A threonine flanked by two glycines marks a loop on the Gat family PTS system IIB component from Bacillales, the target of this design. Because glycine has no side chain, such a loop leaves much of its backbone open to a partner. The binder is a nanobody, with three variable loops (CDR1, CDR2 and CDR3) on a conserved framework.

The target sequence is: MKKVLVICGTGIATSTVIMNKLKEFFAEKQMQVQLDQSKVSDILSVGNDYDLIVSTTIVPPTIKTKVVNAIPLLTGVGKEKVFNDILEALK

The starting nanobody is: EVQLVESGGGVVQPGGSLRLSCAASGFIISDYILYWYRQAAGIERELIASIDADGVTQYVDSVKGRFTISRDNSENTMYLQMNSLRAEDTGLYYCAALVFDPSRGRFRLYWGQGTLVTVSS

Predicted complex (target, then binder):
Amino acid sequence: MKKVLVICGTGIATSTVIMNKLKEFFAEKQMQVQLDQSKVSDILSVGNDYDLIVSTTIVPPTIKTKVVNAIPLLTGVGKEKVFNDILEALK
Amino acid sequence: EVQLVESGGGVVQPGGSLRLSCAASGFIISDYILYWYRQAAGIERELIASIDADGVTQYVDSVKGRFTISRDNSENTMYLQMNSLRAEDTGLYYCAALVFDPSRGRFRLYWGQGTLVTVSS
């Protein structure tokens, strides 16, 4: 099962929006994905344990996990590219 | 009306310092994540630094240790202190904020007009 970590920098409301959009997307694609959320301050302890990070901010370079920009999921502008990048990263 | 206005750009020698300002209006900067981007000629805008609502800062490797993002909530202003400047730091610097737009029911990424930094001998 693929593991995805969501990192947000604008509080609980933005992470909830991103989490819900990703849950809907993975359900539509009939994919089972473990989806967790965290603050960027906690990422160093767990970030390398994930297959993909979806983030609204810069991820420290010591984290080798692939990062996809989450901002389009919040704004709606360019969200299709973000979803395609997520699918590619989880293949 | 959300507005961001950058200032503080200029011409500086390699190894020099500049402090950029981003004056915000129409929202409270401590409620949202704020960003600094830069754009060198012929290259796409690059995210270089961020400060979140909790005050946690992040930097890309190329600026980490040289640049410091901060904010003054009483002035509703974000800053970028740039030290040890190099020729590759030359570019147009933008501040940006990810702010909820209640009229659209969505977040929007708002941009300033940019301020030019030239590092040359």

Residues are numbered sequentially along each chain, not by an antibody scheme. All structures and effects here are computed, with each verdict resting on the score of a predicted interface and not on an experiment.

In the starting model, the nanobody's Ile33, Asp52 and Ala53 gather around target Gly9 and Thr10, the threonine of that loop, while its Asp54 forms a salt bridge with target Lys39. Binder Leu47, Gln58 and Val60 cover target Ile58. From CDR3, Leu98 rests on target Ile71, and Phe107 on target Thr14 and Leu74. Each candidate is made by mutating the running best, initially this nanobody, and is compared with it.

The first candidate combines Tyr35Phe in CDR1, Tyr59Asp in CDR2 and Phe107Glu in CDR3, and the predicted effect is strongly negative. No reliable complex emerges, so only the old contacts offer clues. Phe35 lacks the hydroxyl that bonded to the backbone of target Thr56, and Glu107 puts a charge where a ring lay against target Leu74. Either could be costly, but their shares cannot be separated.

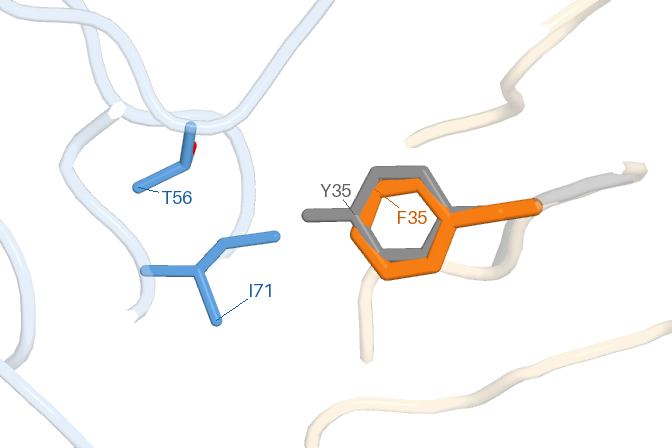
Tyr35Phe is laid onto the earlier pose near target Thr56 and Ile71, with the old side chain gray, the new one orange and target residues blue. In every panel, a dashed line is a polar contact in that particular model; some don't hold up in repeat predictions, and the text doesn't count them.

Leu34Asn, in CDR1, leaves predicted binding essentially unchanged. Neither side chain makes lasting contact with the target, which fits the indifference to this change in polarity. Leucine stays.

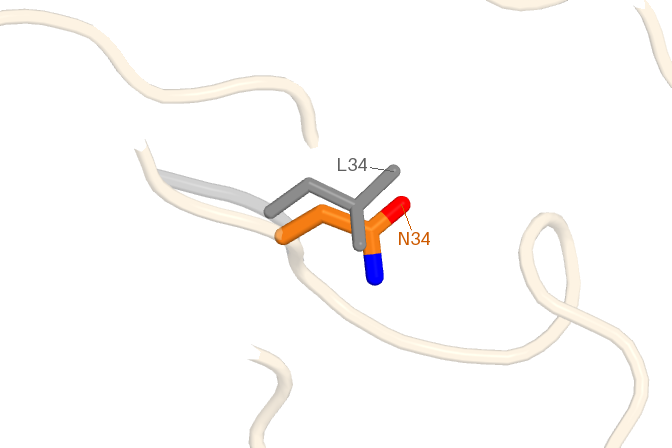
Leu34Asn is shown with no target residue near enough to draw.

A candidate carrying Ile33Tyr in CDR1, Gln58Phe in CDR2, and Phe107Ile and Leu109His in CDR3 is heavily disfavored by the calculation. It cannot be placed on the target with confidence. Tyrosine may be too bulky for the space beside target Gly9 and Thr10, although the side chains facing target Ile58 and Leu74 change too.

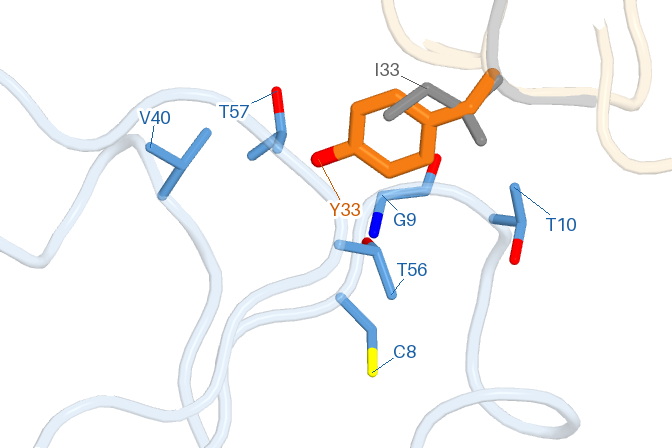
Ile33Tyr is overlaid on the earlier pose among target Gly9, Thr10, Thr56 and Thr57.

Ile33Asn, Asp52Asn and Arg106Thr, one in each CDR, give a candidate that is inferior by the score. Asn33 adds hydrogen bonds to target Thr56 and the Thr10 backbone, and Asn52 adds one to target Thr57, while Thr106 remains peripheral. The salt bridge from Asp54 to target Lys39 disappears. Additional hydrogen bonds evidently do not guarantee a better interface.

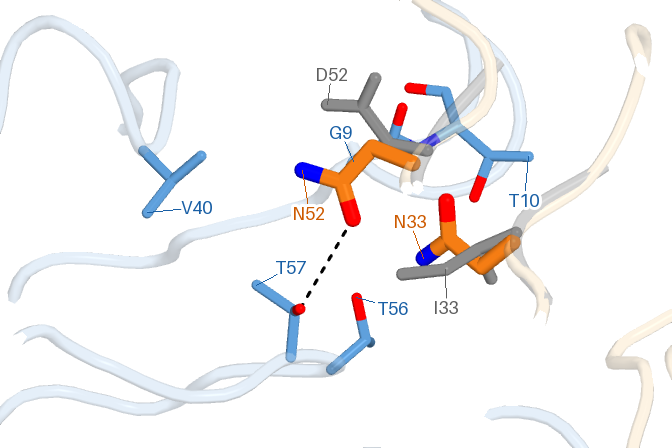
Ile33Asn and Asp52Asn appear with target Gly9, Thr10, Thr56 and Thr57.

At the same positions, Ile33Asp, Asp52Leu and Arg106Gly improve predicted binding and become the running best. Asp33 bonds to the backbone of target Thr10 and Gly11, plausibly because a carboxylate is well suited to accepting hydrogen bonds from successive backbone NH groups. Leu52 lies against target Gly9 and Thr57, and Gly106 has no stable contact. Nearby, binder Asp31 gains a backbone-to-backbone bond with target Ile12. The salt bridge to target Lys39 is lost here too, so it appears dispensable.

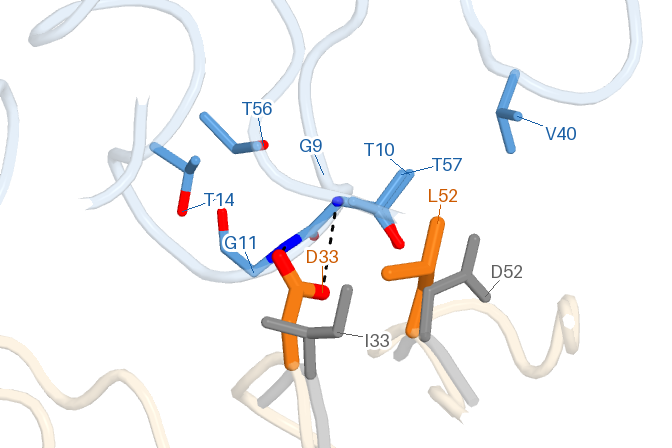
Ile33Asp and Asp52Leu are shown beside target Gly9, Thr10, Gly11 and Thr57.

The next candidate adds Asp31Ser in CDR1, Leu52Asp in CDR2, and Leu98Thr and Arg108Gly in CDR3. The predicted effect is positive, and all four are carried forward. Ser31 keeps the backbone bond to target Ile12, the restored Asp52 now hydrogen-bonds to target Thr10, and Thr98 reaches target Leu74 as well as Ile71. Position 108 only grazes target Thr75, before and after. The gain belongs to the set, and it comes even though Tyr35 loses its bond to target Thr56.

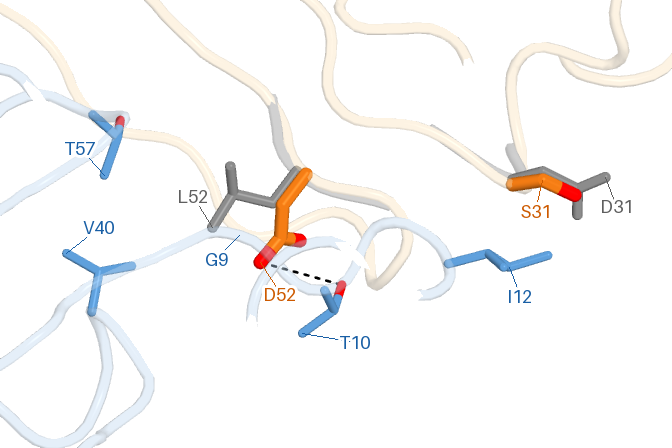
Leu52Asp and Asp31Ser appear with target Gly9, Thr10, Ile12 and Thr57.

With Ser31Asn, Asp33Ile and Gly108Arg, predicted binding is sharply reduced. Asn31 loses hold of target Ile12, and Ile33 still touches target Gly9 but has no side-chain atoms that can bond to the loop backbone. Arg108 stays at the margin. The loosened CDR1 is the likeliest cause.

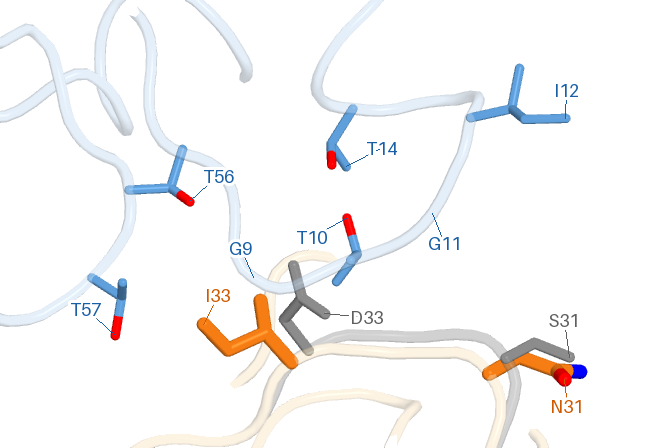
Asp33Ile and Ser31Asn are drawn along the target loop from Gly9 to Ile12.

Tyr32Thr, alone in CDR1, is far inferior by the score. The tyrosine merely brushes target Gly11, and the threonine Thr10, but the neighbors suffer: Ser31 loses its backbone bond to target Ile12, and Asp33 its bond to target Gly11, shifting toward Thr10. The ring probably supports the shape of CDR1, showing how a residue with little direct contact can still matter.

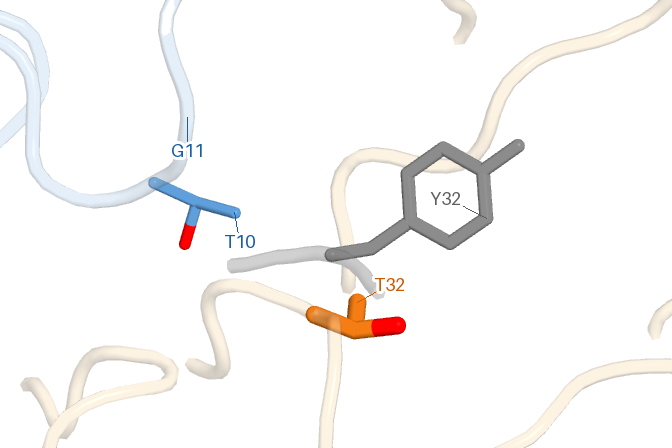
Tyr32Thr is shown near target Thr10 and Gly11.

The CDR3 mutation Arg104Lys is neutral in the calculation and is not kept. Arginine only skims target Thr75 and Val77, so little is given up when lysine, with the same charge, makes no persistent contact.

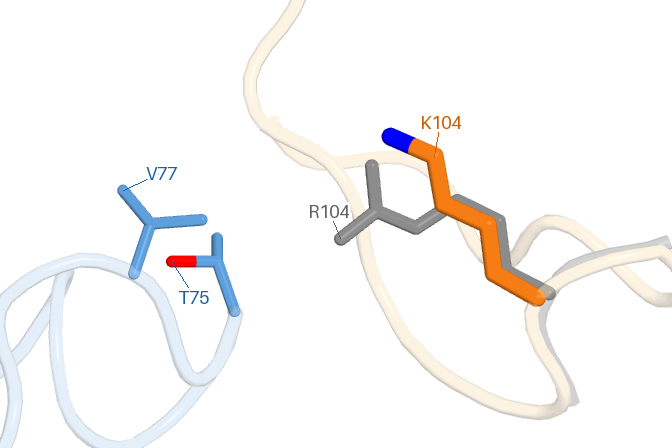
Arg104Lys appears with target Thr75 and Val77.

Asp52Glu, in CDR2, has a large negative predicted effect. The side chain keeps its charge but grows by one methylene, and its hydrogen bond moves from target Thr10 to Thr57. The whole nanobody shifts, so that Asp33 loses the target Thr10 backbone and framework Leu47 leaves target Thr57 and Ile58. New contacts with target Thr14, Leu74 and Thr75 do not compensate. The carboxylate seems to need the shorter reach of aspartate.

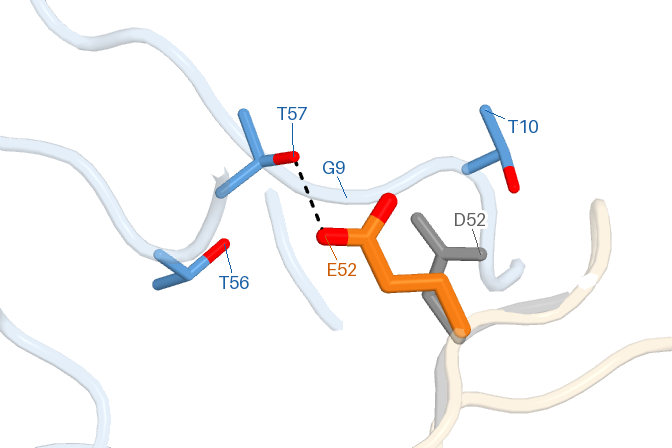
Asp52Glu is shown near target Gly9, Thr10 and Thr57, with the old binder laid onto the new pose.

Together, Tyr35Gln, Ser50Asp, Thr98Val and Phe107Ile are strongly disfavored by the calculation. Gln35 trades packing on target Ile71 for a bond to the Thr56 backbone. In CDR2, Asp50 preserves serine's bond to target Thr57 but brings another charge. Val98 exchanges target Ile71 for Ala13, and Ile107 no longer reaches target Leu74. Poorer coverage of this hydrophobic surface is a reasonable explanation, though no mutation is isolated.

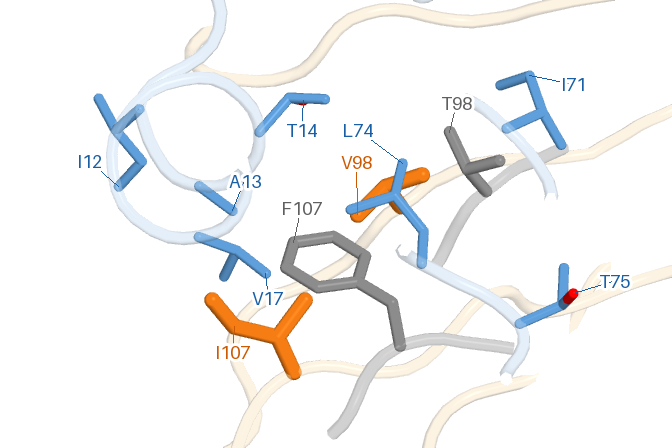
Phe107Ile and Thr98Val are drawn among target Ala13, Val17, Ile71 and Leu74.

Val56Glu, in CDR2, is superior by the score and joins the running best. Valine lightly touches target Val40, whereas glutamate lies at the fringe of target Lys39 and Ser41. An acid may suit this edge through attraction to the lysine, but no salt bridge is seen, and the contacts alone do not explain the gain.

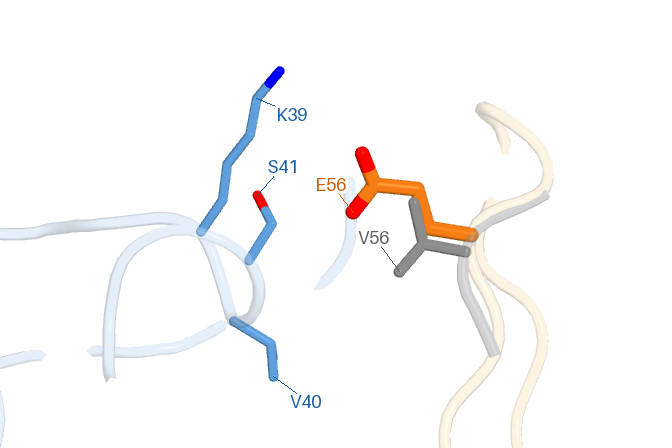
Val56Glu appears beside target Lys39, Val40 and Ser41.

Ala53Asn, also in CDR2, greatly reduces predicted binding. Alanine sits against target Thr10 and bonds to it through the binder's backbone. Asparagine makes its own hydrogen bonds to that threonine, but Asp52 comes away from target Gly9. The larger side chain may keep CDR2 from settling close to the loop.

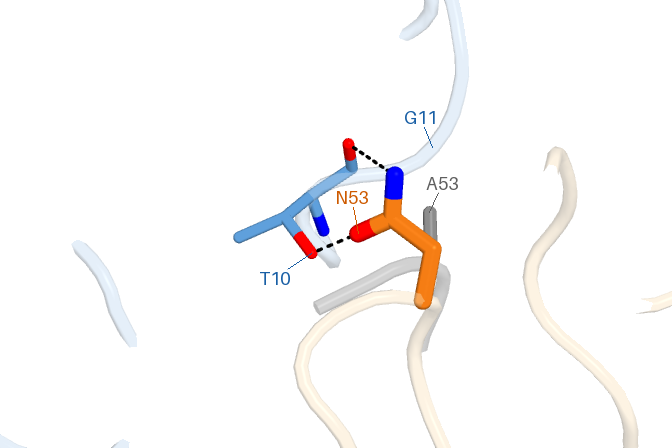
Ala53Asn is shown with target Thr10 and Gly11.

For Ser31Thr, Asp54Ala, Tyr59Arg and Phe107Tyr, spread over all three CDRs, the predicted effect is negative. The first three preserve their contacts with target Ile12, Thr10 and, marginally, Ile58. Tyr107 keeps target Leu74 but leaves Ala13 and Val17 for Thr14 and a bond to the Ile12 backbone. Its hydroxyl may draw the ring away from a better nonpolar seat, although the altered charges at binder positions 54 and 59 could also contribute.

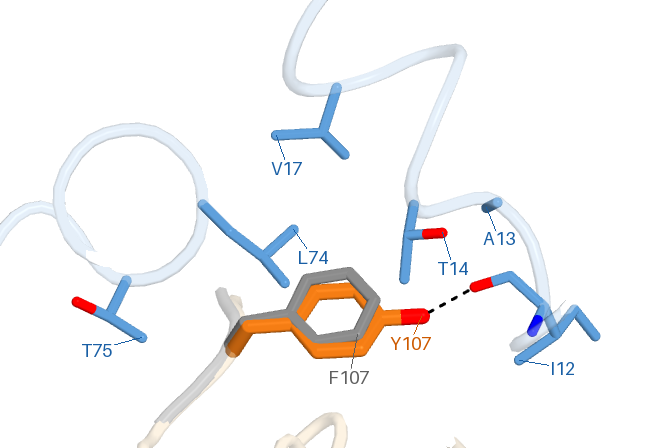
Phe107Tyr appears among target Ile12, Ala13, Thr14, Val17 and Leu74.

A candidate with Ser31Ile, Tyr35Leu, Tyr59Val and Phe107Val proves far inferior by the score. The prediction finds no trustworthy arrangement, so new contacts cannot be read. Three aromatic rings give way to smaller aliphatic groups, including those that covered target Ile71 and the patch of Ala13, Val17 and Leu74, which suggests lost packing.

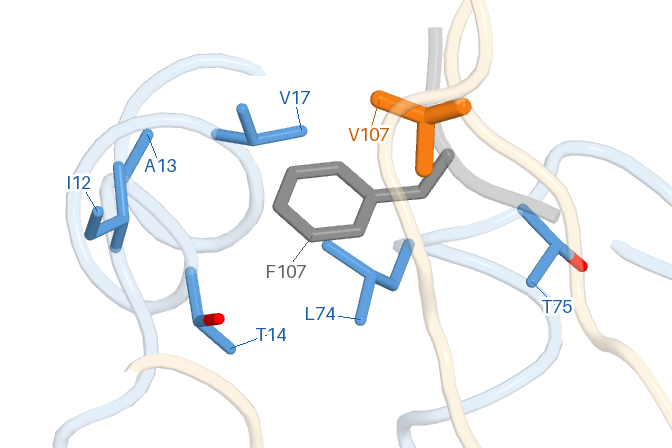
Phe107Val is overlaid on the earlier pose near target Ala13, Val17 and Leu74.

Asp33Ile, now made alone, is strongly disfavored by the calculation. Contact with target Gly9 survives, but the side-chain bonds to the backbone of Thr10 and Gly11 vanish, and Phe107 slips off target Ala13. This isolates what the grouped mutations could only suggest: in this setting, aspartate at binder position 33 is much preferred to the original isoleucine.

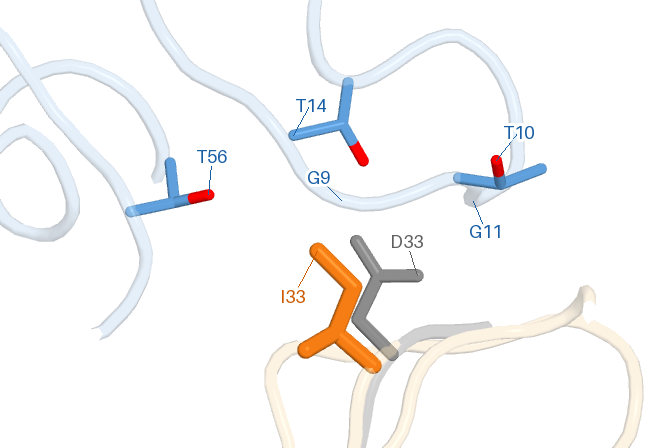
Asp33Ile is drawn beside target Gly9, Thr10 and Gly11.

With Asp54Thr in CDR2, predicted binding is reduced. Both residues rest on target Thr10 and bond to it through their backbone, so the contacts leave the result unexplained. Removing a negative charge may matter, as the candidate containing Asp54Ala also hints.

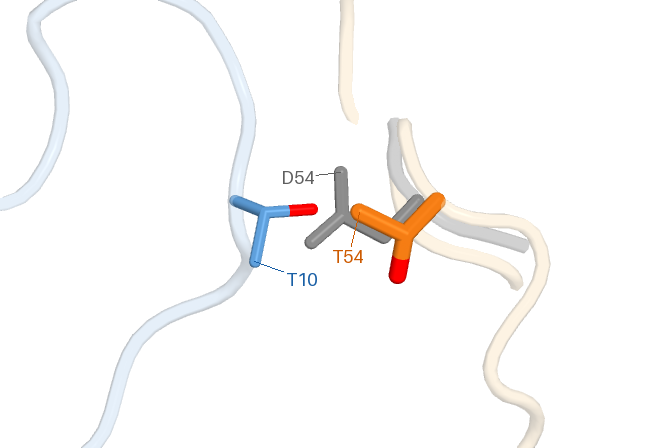
Asp54Thr is shown against target Thr10.

Phe107Ser, alone in CDR3, has a strongly negative predicted effect. Phenylalanine spans target Ala13, Val17 and Leu74, a surface that a small polar serine is unlikely to cover, and the model no longer settles on a credible complex. The ring appears to be an anchor, consistent with the decline of every candidate that replaces it.

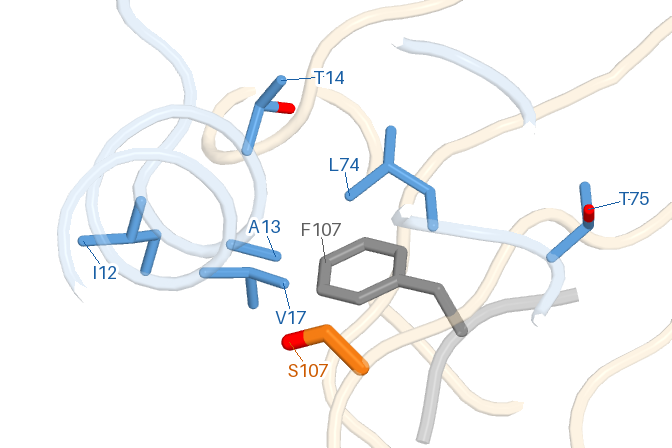
Phe107Ser is laid onto the earlier pose near target Ala13, Val17 and Leu74.

The best design overall is therefore the candidate that introduces Val56Glu. It differs from the start by Asp31Ser, Ile33Asp, Val56Glu, Leu98Thr, Arg106Gly and Arg108Gly, with position 52 back at aspartate. It is far superior to the start by the score, although its interface is predicted with only moderate confidence.

Its sequence is: EVQLVESGGGVVQPGGSLRLSCAASGFIISSYDLYWYRQAAGIERELIASIDADGETQYVDSVKGRFTISRDNSENTMYLQMNSLRAEDTGLYYCAATVFDPSRGGFGLYWGQGTLVTVSS

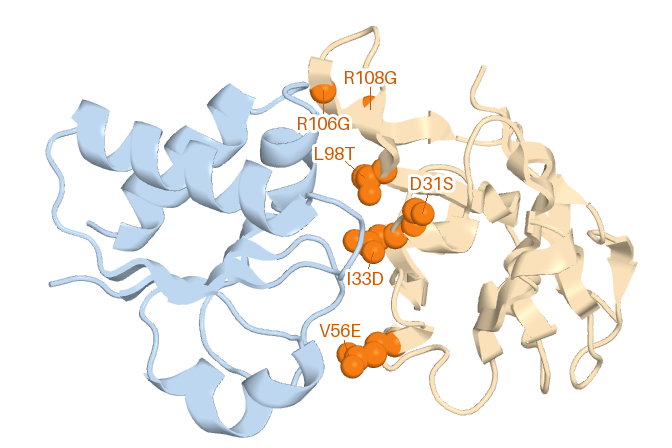
The whole final complex shows the target in pale blue and the binder in pale orange, with side chains that differ from the start as orange spheres.

The predictions favor a binder that meets the target loop from Gly9 to Ile12 with short side chains and well-placed hydrogen bonds. In CDR1, this means aspartate at 33 facing the loop backbone, the main chain of 31 paired with target Ile12, and tyrosine at 32 as a probable support. In CDR2, it means aspartate at 52, a small alanine at 53 and aspartate at 54 around target Thr10, with glutamate preferred to valine at 56, near target Lys39.

Beside the loop, the predictions favor nonpolar coverage, above all from Phe107 on target Ala13, Val17 and Leu74. Binder Tyr35 and Thr98 rest on target Ile71 and Leu74, and binder Leu47, Gln58 and Val60 on target Ile58, though none of these five is tested alone. The changes to avoid are removing the ring at 32 or 107, returning 33 to a hydrophobic residue, lengthening the acid at 52, enlarging 53, and accepting a new hydrogen bond at the price of established packing.